Client: The target is bacterial pyruvate synthase, possibly a single domain of it: MSTPSVNTAGNTPLRKTGNWRTFKPIFNYELCNKCMICVARCPDGCIAIMNERGFPSIDYDNCKGCLICIDECPVHAIEKIREVHTW

The starting antibody Fv, numbered sequentially along each chain, is: VH: QVQLVQSGAEVKKPGASVKVSCKASGYTSTSNFLHWVRQAPGQGLEWMGTIISKYGFTNYAQKFQGRVSMTRDTSTSTVYMELSSLRYEDTAVYYCARMGDYDDSSSYYSYGGAMGYWGQGTLVTVSS VL: QSVLTQPASVSGSPGQSITISCTGTSSEDGRIGLVSWYQQHPGKAPKLMIYEFNKRPSGVSSRFSGSKSGNTASLTISGLQAEDEADYYCFSILHSLPFVFGGGTKLTVL

Structure prediction before any mutation:
């Protein structure tokens, strides 16, 4: 199995957008069933499978806070938290 | 008009592996889930696992963990399901199925993980 | 073997309505999430009939409807026709299992 050649770090510096959001989505991993719907539907592409247990996680530096993942989660495992712009 | 075309039927011996392909054709979607579902003769449908073809992320049913591998080739819009250490009870029709209805505009519904598009099925027969 | 229970068979006469149930288990892990329904004629791939409990994809007859009550989803076929004779499967996302099919229901049109 070859390493993917996708390169997001070498060609374009990603603009950090996380400081502009009012609410951030937070996973409740006790409820998450790993269906990966939120990964497939995130318009910012900021949700990825980053841990060995296969749970999704959010790249908050690039999450715009649209909260679509909350609406799309079929087991309601994603909550919103008001952010005070110190993150 | 999205079509999923699977590779042809296969006959394998116990202990071997099989690799089934599923190619998207027609209007190509850049999303989404492709599920693999099998059906043994006279039996019901059984979910095997899911791959997000864009990223290659996978989630496998516990029953198949350790024997199944799902991969993709983004240049050909093809996903693969490989099942190893085959047994007689792995004889089944194997389907790929894609989440979602492409008819919706830019406000596409997720269908809650439902499978709107199905391949034609691939019969895998395990016999000695 | 499935945590989603469907009746093994149902039957009806042309013009009647029939309902097929799909019930999760009593445990929290077996509580149903969003349910979709699939029709399968012999030798054919399944076809999506209902998604998210009660929504129809385009091209599916309005004779097919879905509902949910508690931990049970239901598929109702009104005005039963000969071509409705098929196997029907529910499919759900559960709390602890990402994707599960029900055991299937054979519909016979008498």
């Amino acid at each position: 199995m070859s390493t993917p050649s996708v390169n997001t770090a070498g060609n374009t510096p990603l603009r950090k957008t996380g400081n502009w959001r009012t609410f951030k989505p937070i996973f409740n991993y006790e409820l998450c069933n790993k269906c990966m719907i939120c990964v497939a539907r995130c318009p910012d592409g900021c949700i990825a499978i980053m841990n060995e247990r296969g749970f999704p996680s959010i790249d908050y530096d690039n999450c715009k806070g649209c909260l679509i993942c909350i609406d799309e989660c079929p087991v309601h495992a994603i909550e919103k938290i008001r952010e005070v712009h110190t993150w | 008009q999205v079509q999923l075309v699977q590779s042809g039927a296969e006959v394998k011996k116990p202990g071997a592996s099989v690799k089934v392909s599923c190619k998207a054709s027609g209007y190509t979607s850049t999303s989404n889930f492709l599920h693999w579902v099998r059906q043994a003769p006279g039996q019901g449908l059984e979910w095997m696992g899911t791959i997000i073809s864009k990223y290659g992320f996978t989630n496998y049913a516990q029953k198949f963990q350790g024997r199944v591998s799902m991969t993709r080739d983004t240049s050909t819009s093809t996903v693969y399901m490989e099942l190893s250490s085959l047994r007689y009870e792995d004889t089944a029709v194997y389907y790929c199925a894609r989440m979602g209805d492409y008819d919706d505009s830019s406000s596409y519904y997720s269908y809650g993980g439902a499978m709107g598009y199905w391949g034609q099925g691939t019969l895998v027969t395990v016999s000695s | 073997q499935s945590v989603l229970t469907q009746p093994a068979s149902v039957s009806g006469s042309p013009g009647q309505s029939i309902t097929i149930s799909c019930t999760g288990t009593s445990s929290e892990d077996g509580r149903i999430g969003l349910v979709s329904w699939y029709q399968q004629h012999p030798g054919k791939a399944p076809k999506l009939m209902i998604y998210e409990f009660n929504k129809r994809p385009s091209g599916v007859s309005s004779r097919f409807s879905g509902s949910k009550s508690g931990n049970t989803a239901s598929l109702t076929i009104s005005g039963l026709q000969a071509e409705d004779e098929a196997d029907y499967y529910c499919f759900s996302i559960l709390h602890s299992l990402p994707f599960v099919f029900g055991g299937g229901t054979k519909l016979t049109v008498l």

Consultant: The structures are computed, so read every effect on binding as a prediction rather than a measurement.

Client: What does VH T50->I do?

Consultant: It is predicted to be tolerated, with no real gain, so the starting design remains the template, the best design so far. Threonine and isoleucine both rest against target M36 from this CDR-H2 position. Nearby, VH Y55 picks up target A48 and VH F57 reaches target M50, while VH N59 stops packing on target M36.

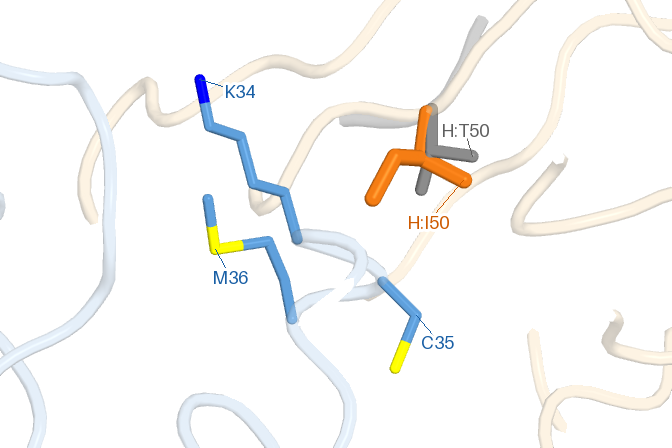
VH T50->I beside target K34, C35 and M36, with the old side chain gray, the new one orange and target residues blue. Each close-up shows one of several predicted models, with close polar atoms joined by dashes; a bond that most other predictions lack is treated as absent in the text.

Client: How about VH F57->S + VH S110->H + VL P98->T?

Consultant: Predicted affinity is far lower. In the template, VH F57 covers target V39, A48 and I49, VH S110 hydrogen-bonds to target E72, and VL P98 sits on target C35. The mutant cannot be placed reliably, so its contacts are unknown, and no single substitution can be blamed.

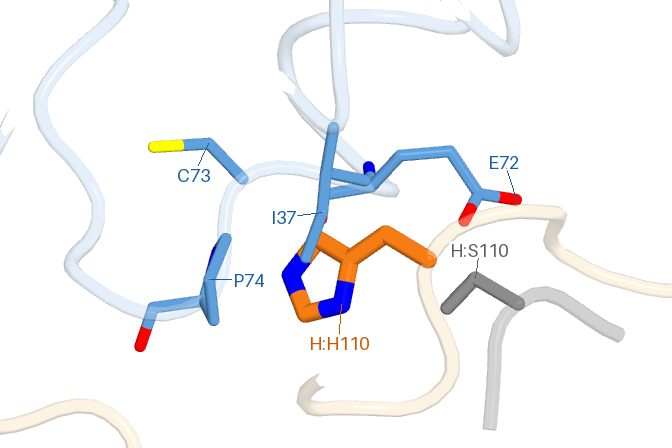
VH S110->H, overlaid on the template's pose, with target I37, E72, C73 and P74.

Client: And VH N59->Y?

Consultant: That is predicted to be damaging. This CDR-H2 asparagine hydrogen-bonds to the backbone of target K34 and lies against K34 and M36. The tyrosine mutant has no dependable pose, but a bulky ring probably cannot reproduce the bond made by a short amide.

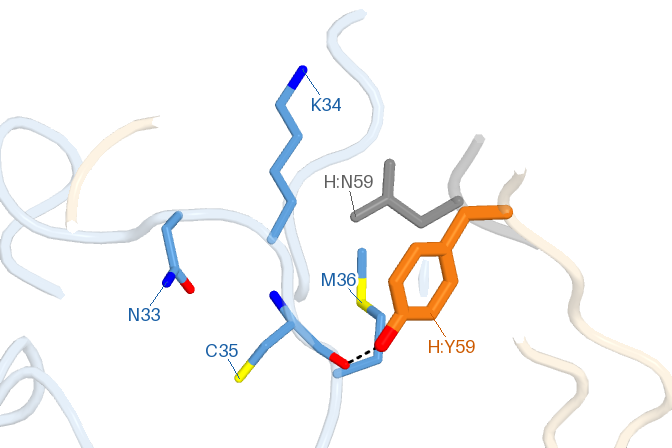
VH N59->Y near target N33, K34, C35 and M36.

Client: What happens with VH N59->E + VH G113->V + VL P98->L?

Consultant: Predicted affinity is lower, and the binding geometry is uncertain. The mutant replaces the amide bonded to target K34, the proline on target C35 and a CDR-H3 glycine that grazes target I37. The result fits a preference for asparagine at VH 59, though the other substitutions may contribute.

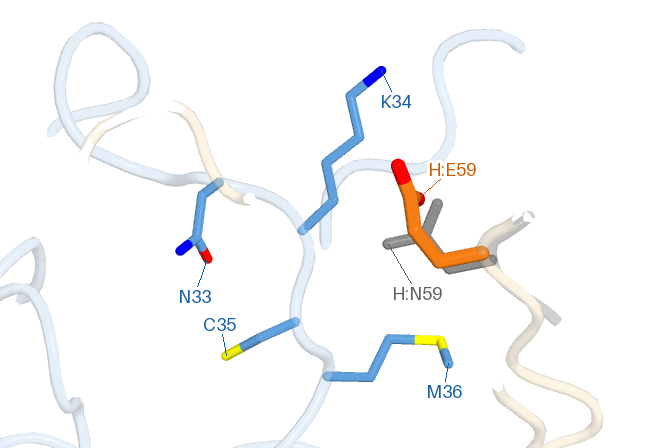
VH N59->E, superimposed on the template's pose, with target N33, K34, C35 and M36.

Client: What about VL G33->Y?

Consultant: Predicted affinity is higher, and this mutant becomes the template. The CDR-L1 glycine has no lasting contact with the target, whereas tyrosine lies against target P74 and V75. Covering these nonpolar side chains with a ring plausibly outweighs the packing lost between VH Y108 and target R41.

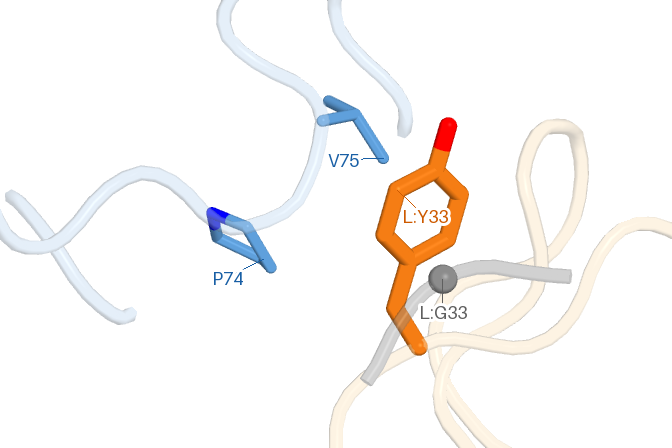
VL G33->Y with target P74 and V75.

Client: How does VH S31->K + VL H95->R + VL F99->W fare?

Consultant: Predicted affinity is essentially unchanged, so the template stays. In CDR-L3, VL H95 only brushes the target, while arginine hydrogen-bonds to the backbones of target L31 and V75 and leans on L31. VL W99 keeps the phenylalanine's contact with target C35 and adds I37, and VL I93 also reaches target C35. VH K31 just skims target A40, where serine has no stable contact. These added contacts do not explain the flat result.

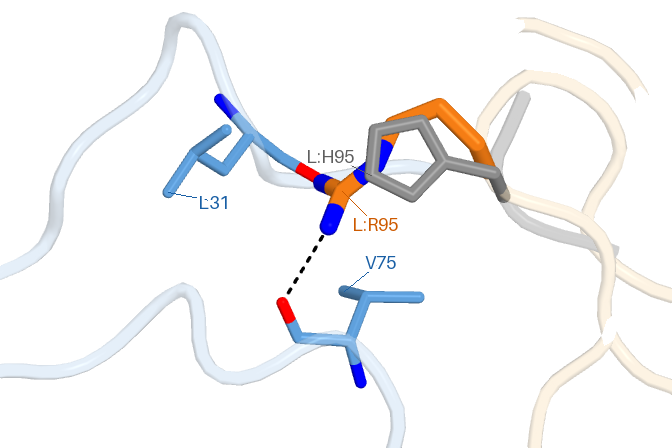
VL H95->R with target L31 and V75.

Client: What does VH G113->F do?

Consultant: It is predicted to be damaging. Unlike glycine, the ring packs against target I37 and R41, and VH Y55 and VH F57 gain target A48 and M50, respectively. However, VH T50 and VH N59 both lose target M36, and the backbone hydrogen bond between VH Y108 and target R41 disappears. In this template, the extra bulk seems to unsettle other parts of the interface.

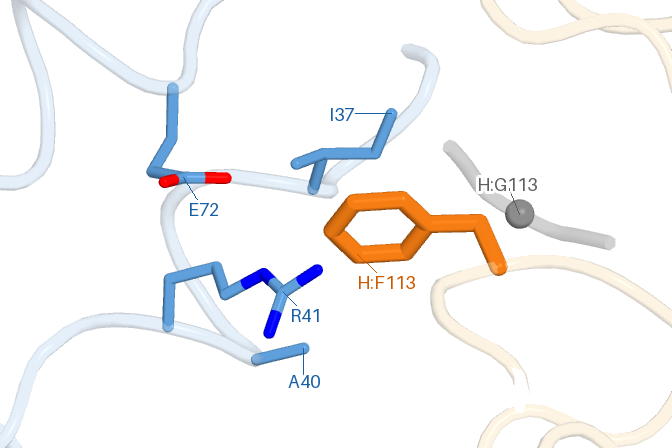
VH G113->F among target I37, A40, R41 and E72.

Client: And VH F33->S + VH Y55->W + VL I93->G?

Consultant: Predicted affinity is much lower, with no trustworthy pose. In the template, VH F33 in CDR-H1 covers target M36, I37 and A40, VH Y55 meets target V39, and VL I93 meets target P74. Serine and glycine remove nonpolar surface, a likely cost, but their effects cannot be separated from the tryptophan's.

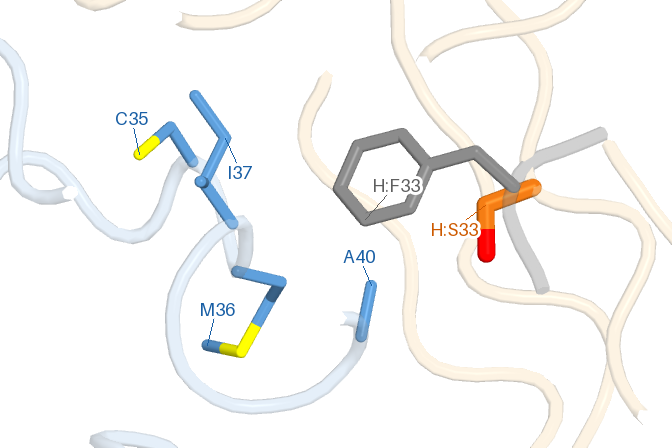
VH F33->S beside target C35, M36, I37 and A40.

Client: What about VH F33->P alone?

Consultant: This is predicted to be severely damaging. The ring over target M36, I37 and A40 is gone, and no reliable pose shows what replaces it. Proline probably covers that patch poorly and may also distort the CDR-H1 backbone.

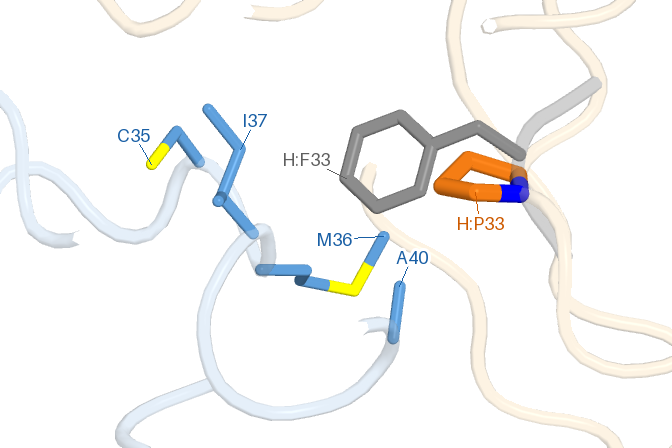
VH F33->P, overlaid on the template's pose, with target C35, M36, I37 and A40.

Client: What comes of VH F33->L + VH F57->A + VH G113->F?

Consultant: The combination is predicted to be advantageous, and all three substitutions join VL Y33 in the template. VH L33 keeps target M36 and A40 but gives up I37, while VH F113 packs on target I37 and R41. VH A57 touches target M50 in place of V39, A48 and I49. VH Y55 gains target A48, and the backbone bond between VH Y108 and target R41 is again lost.

Since VH G113->F alone lowers predicted affinity, its surroundings matter. The smaller leucine may leave room for the new ring at target I37, although the alanine's share is not isolated.

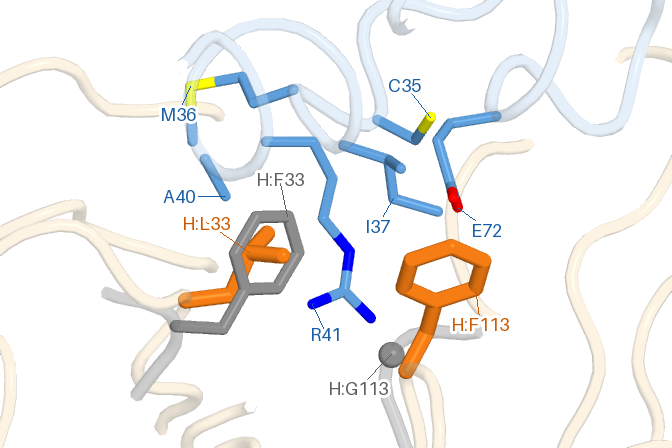
VH F33->L + VH G113->F with target C35, M36, I37, A40, R41 and E72.

Client: How about VH S31->K + VH Y109->R + VL H95->R?

Consultant: Predicted affinity is higher, making this mutant the template. VH S31 only grazes target A40, but lysine hydrogen-bonds to the backbone of target C42. VL R95 replaces the histidine's glancing contacts with packing on target V75 and a bond to its backbone. VH 109 makes no persistent contact as either tyrosine or arginine.

Long hydrogen-bond donors suit exposed backbone carbonyls, which may explain the gain. Still, VH K31 and VL R95 bring no predicted benefit alongside VL W99 in the earlier template, so no single substitution earns the credit.

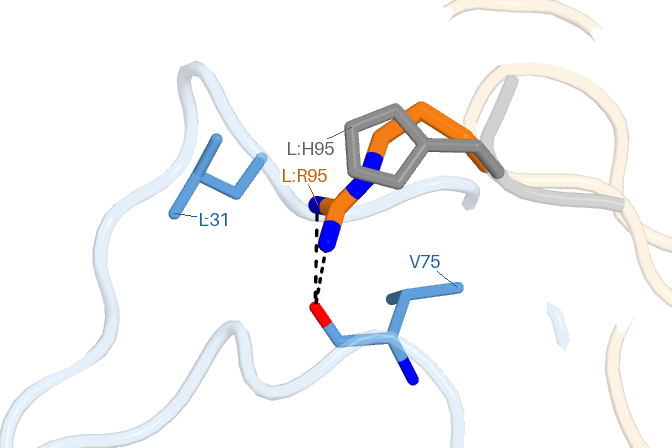
VL H95->R next to target L31 and V75.

Client: What does VH Y102->E do?

Consultant: It is predicted to be tolerated, and the template is unchanged. This CDR-H3 tyrosine packs against target R41 and hydrogen-bonds to it. Glutamate holds no steady contact, and VH L33 also loses target M36. The contacts do not explain why these losses cost so little.

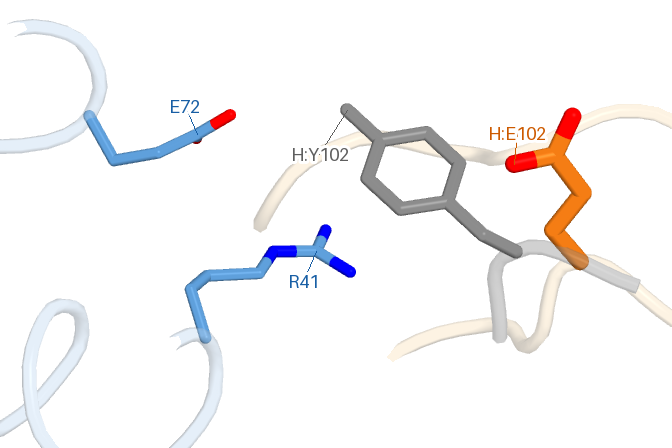
VH Y102->E with target R41 and E72.

Client: And VH Y55->A + VH Y102->F + VH F113->N?

Consultant: Predicted affinity is far lower, and the mutant has no convincing pose. It removes the VH Y55 ring from target V39 and A48, the VH F113 ring from target I37 and R41, and the hydroxyl of VH Y102 near target R41. Because VH 102 tolerates glutamate, the two lost rings are the likelier causes.

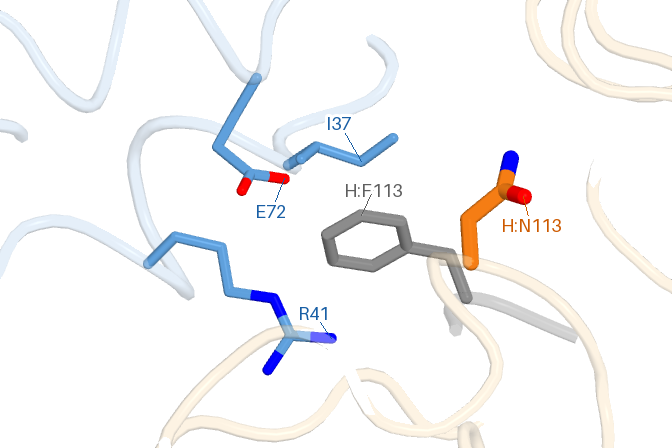
VH F113->N near target I37, R41 and E72.

Client: What happens with VH I52->N + VH F113->Q + VL P98->N?

Consultant: Together they are predicted to be very damaging. In the template, VH I52 contacts target M36, V39 and A40, VH F113 covers target I37 and R41, and VL P98 meets target N33 and C35. The new contacts are uncertain, but polar amides are presumably poor partners for this largely nonpolar surface.

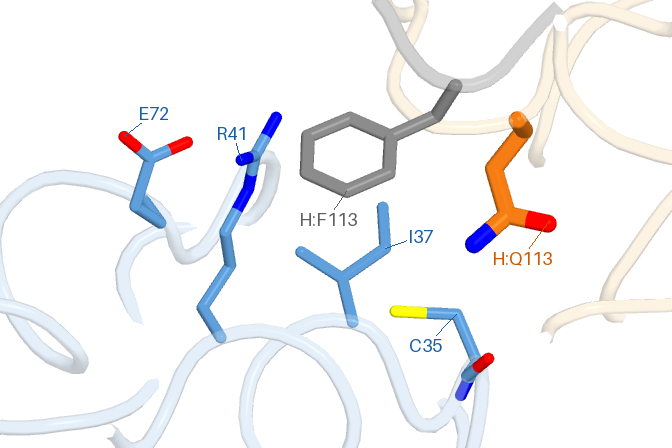
VH F113->Q, superimposed on the template's pose, with target C35, I37, R41 and E72.

Client: How does VH L33->F + VH F113->I + VL L97->N fare?

Consultant: This mutant's predicted affinity is much lower. VH F33 spreads over target C35, M36, I37 and A40, where leucine touches only M36. VH I113 keeps target I37 but loses R41, and VH A57 loses target M50. VL L97 has a backbone hydrogen bond with target N33, which asparagine barely reaches. Those losses may be responsible, as may crowding between VH F33 and a bulky VH 113.

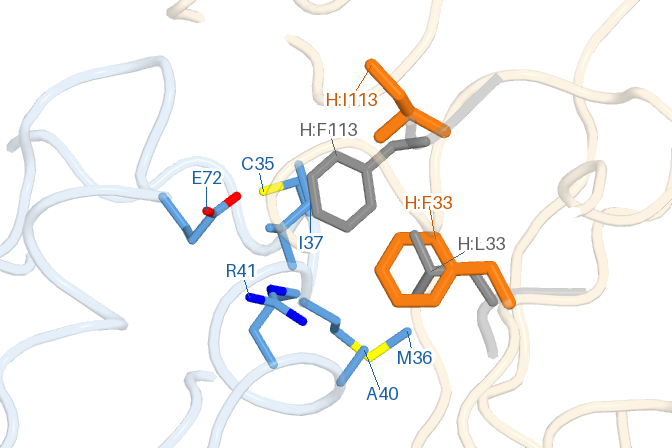
VH L33->F + VH F113->I with target C35, M36, I37, A40, R41 and E72.

Client: What about VH I51->V?

Consultant: Predicted affinity is lower. Both side chains make only marginal contact with target M36, so the contacts offer no explanation. Isoleucine might help support the shape of CDR-H2.

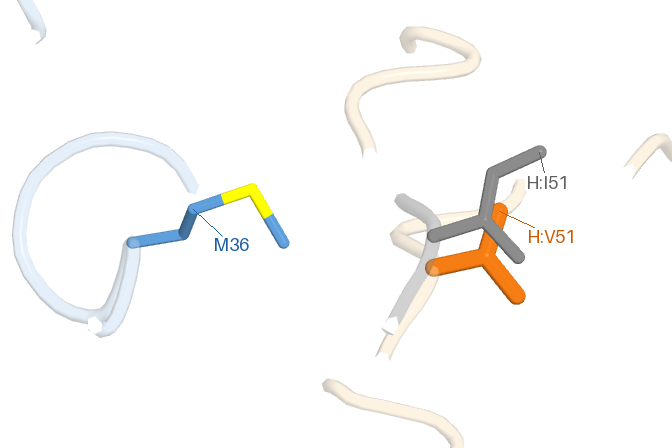
VH I51->V with target M36.

Client: Which design is best overall?

Consultant: It is the template carrying VH S31->K + VH F33->L + VH F57->A + VH Y109->R + VH G113->F + VL G33->Y + VL H95->R. Its predicted affinity is far higher than the starting design's, with moderate confidence in the modeled interface. Its sequence is: VH: QVQLVQSGAEVKKPGASVKVSCKASGYTSTKNLLHWVRQAPGQGLEWMGTIISKYGATNYAQKFQGRVSMTRDTSTSTVYMELSSLRYEDTAVYYCARMGDYDDSSSYRSYGFAMGYWGQGTLVTVSS VL: QSVLTQPASVSGSPGQSITISCTGTSSEDGRIYLVSWYQQHPGKAPKLMIYEFNKRPSGVSSRFSGSKSGNTASLTISGLQAEDEADYYCFSILRSLPFVFGGGTKLTVL

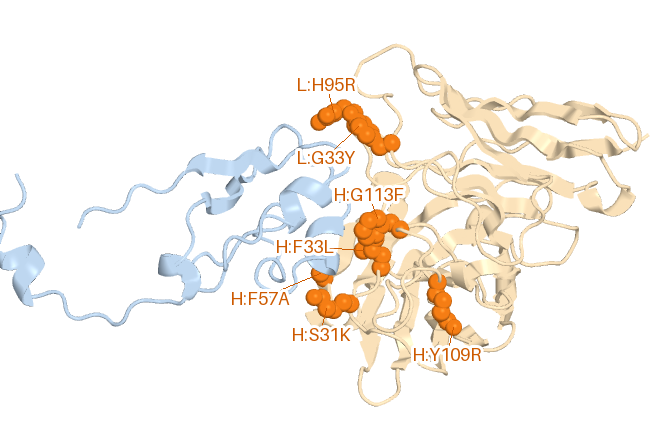
The whole final complex, with the target pale blue, the binder pale orange and side chains that differ from the start as orange spheres.

Client: So what does this target want from a binder?

Consultant: The predictions favor nonpolar cover over target M36, I37, V39 and A40, supplied by VH L33, VH I52, VH Y55 and VH F113. Sizes appear to need matching, since phenylalanine at VH 113 is favored together with the smaller VH L33 and VH A57, but not alone. They also favor tyrosine at VL 33 over target P74 and V75, with VL L34 and VL I93 sharing target P74, and VL P98 and VL F99 against target C35.

Around these patches, the favored design hydrogen-bonds to the target's backbone: the short amide of VH N59 to K34, and the long, basic VH K31 and VL R95 to C42 and V75. The latter two are supported only as a group with VH R109. VH 50 accepts isoleucine and VH 102 accepts glutamate.

The predictions argue against proline at VH 33, tyrosine at VH 59, valine at VH 51, and combinations that put tiny or polar residues at the main packing positions. Extra contacts alone do not ensure higher predicted affinity, so each substitution is best judged together with its neighbors.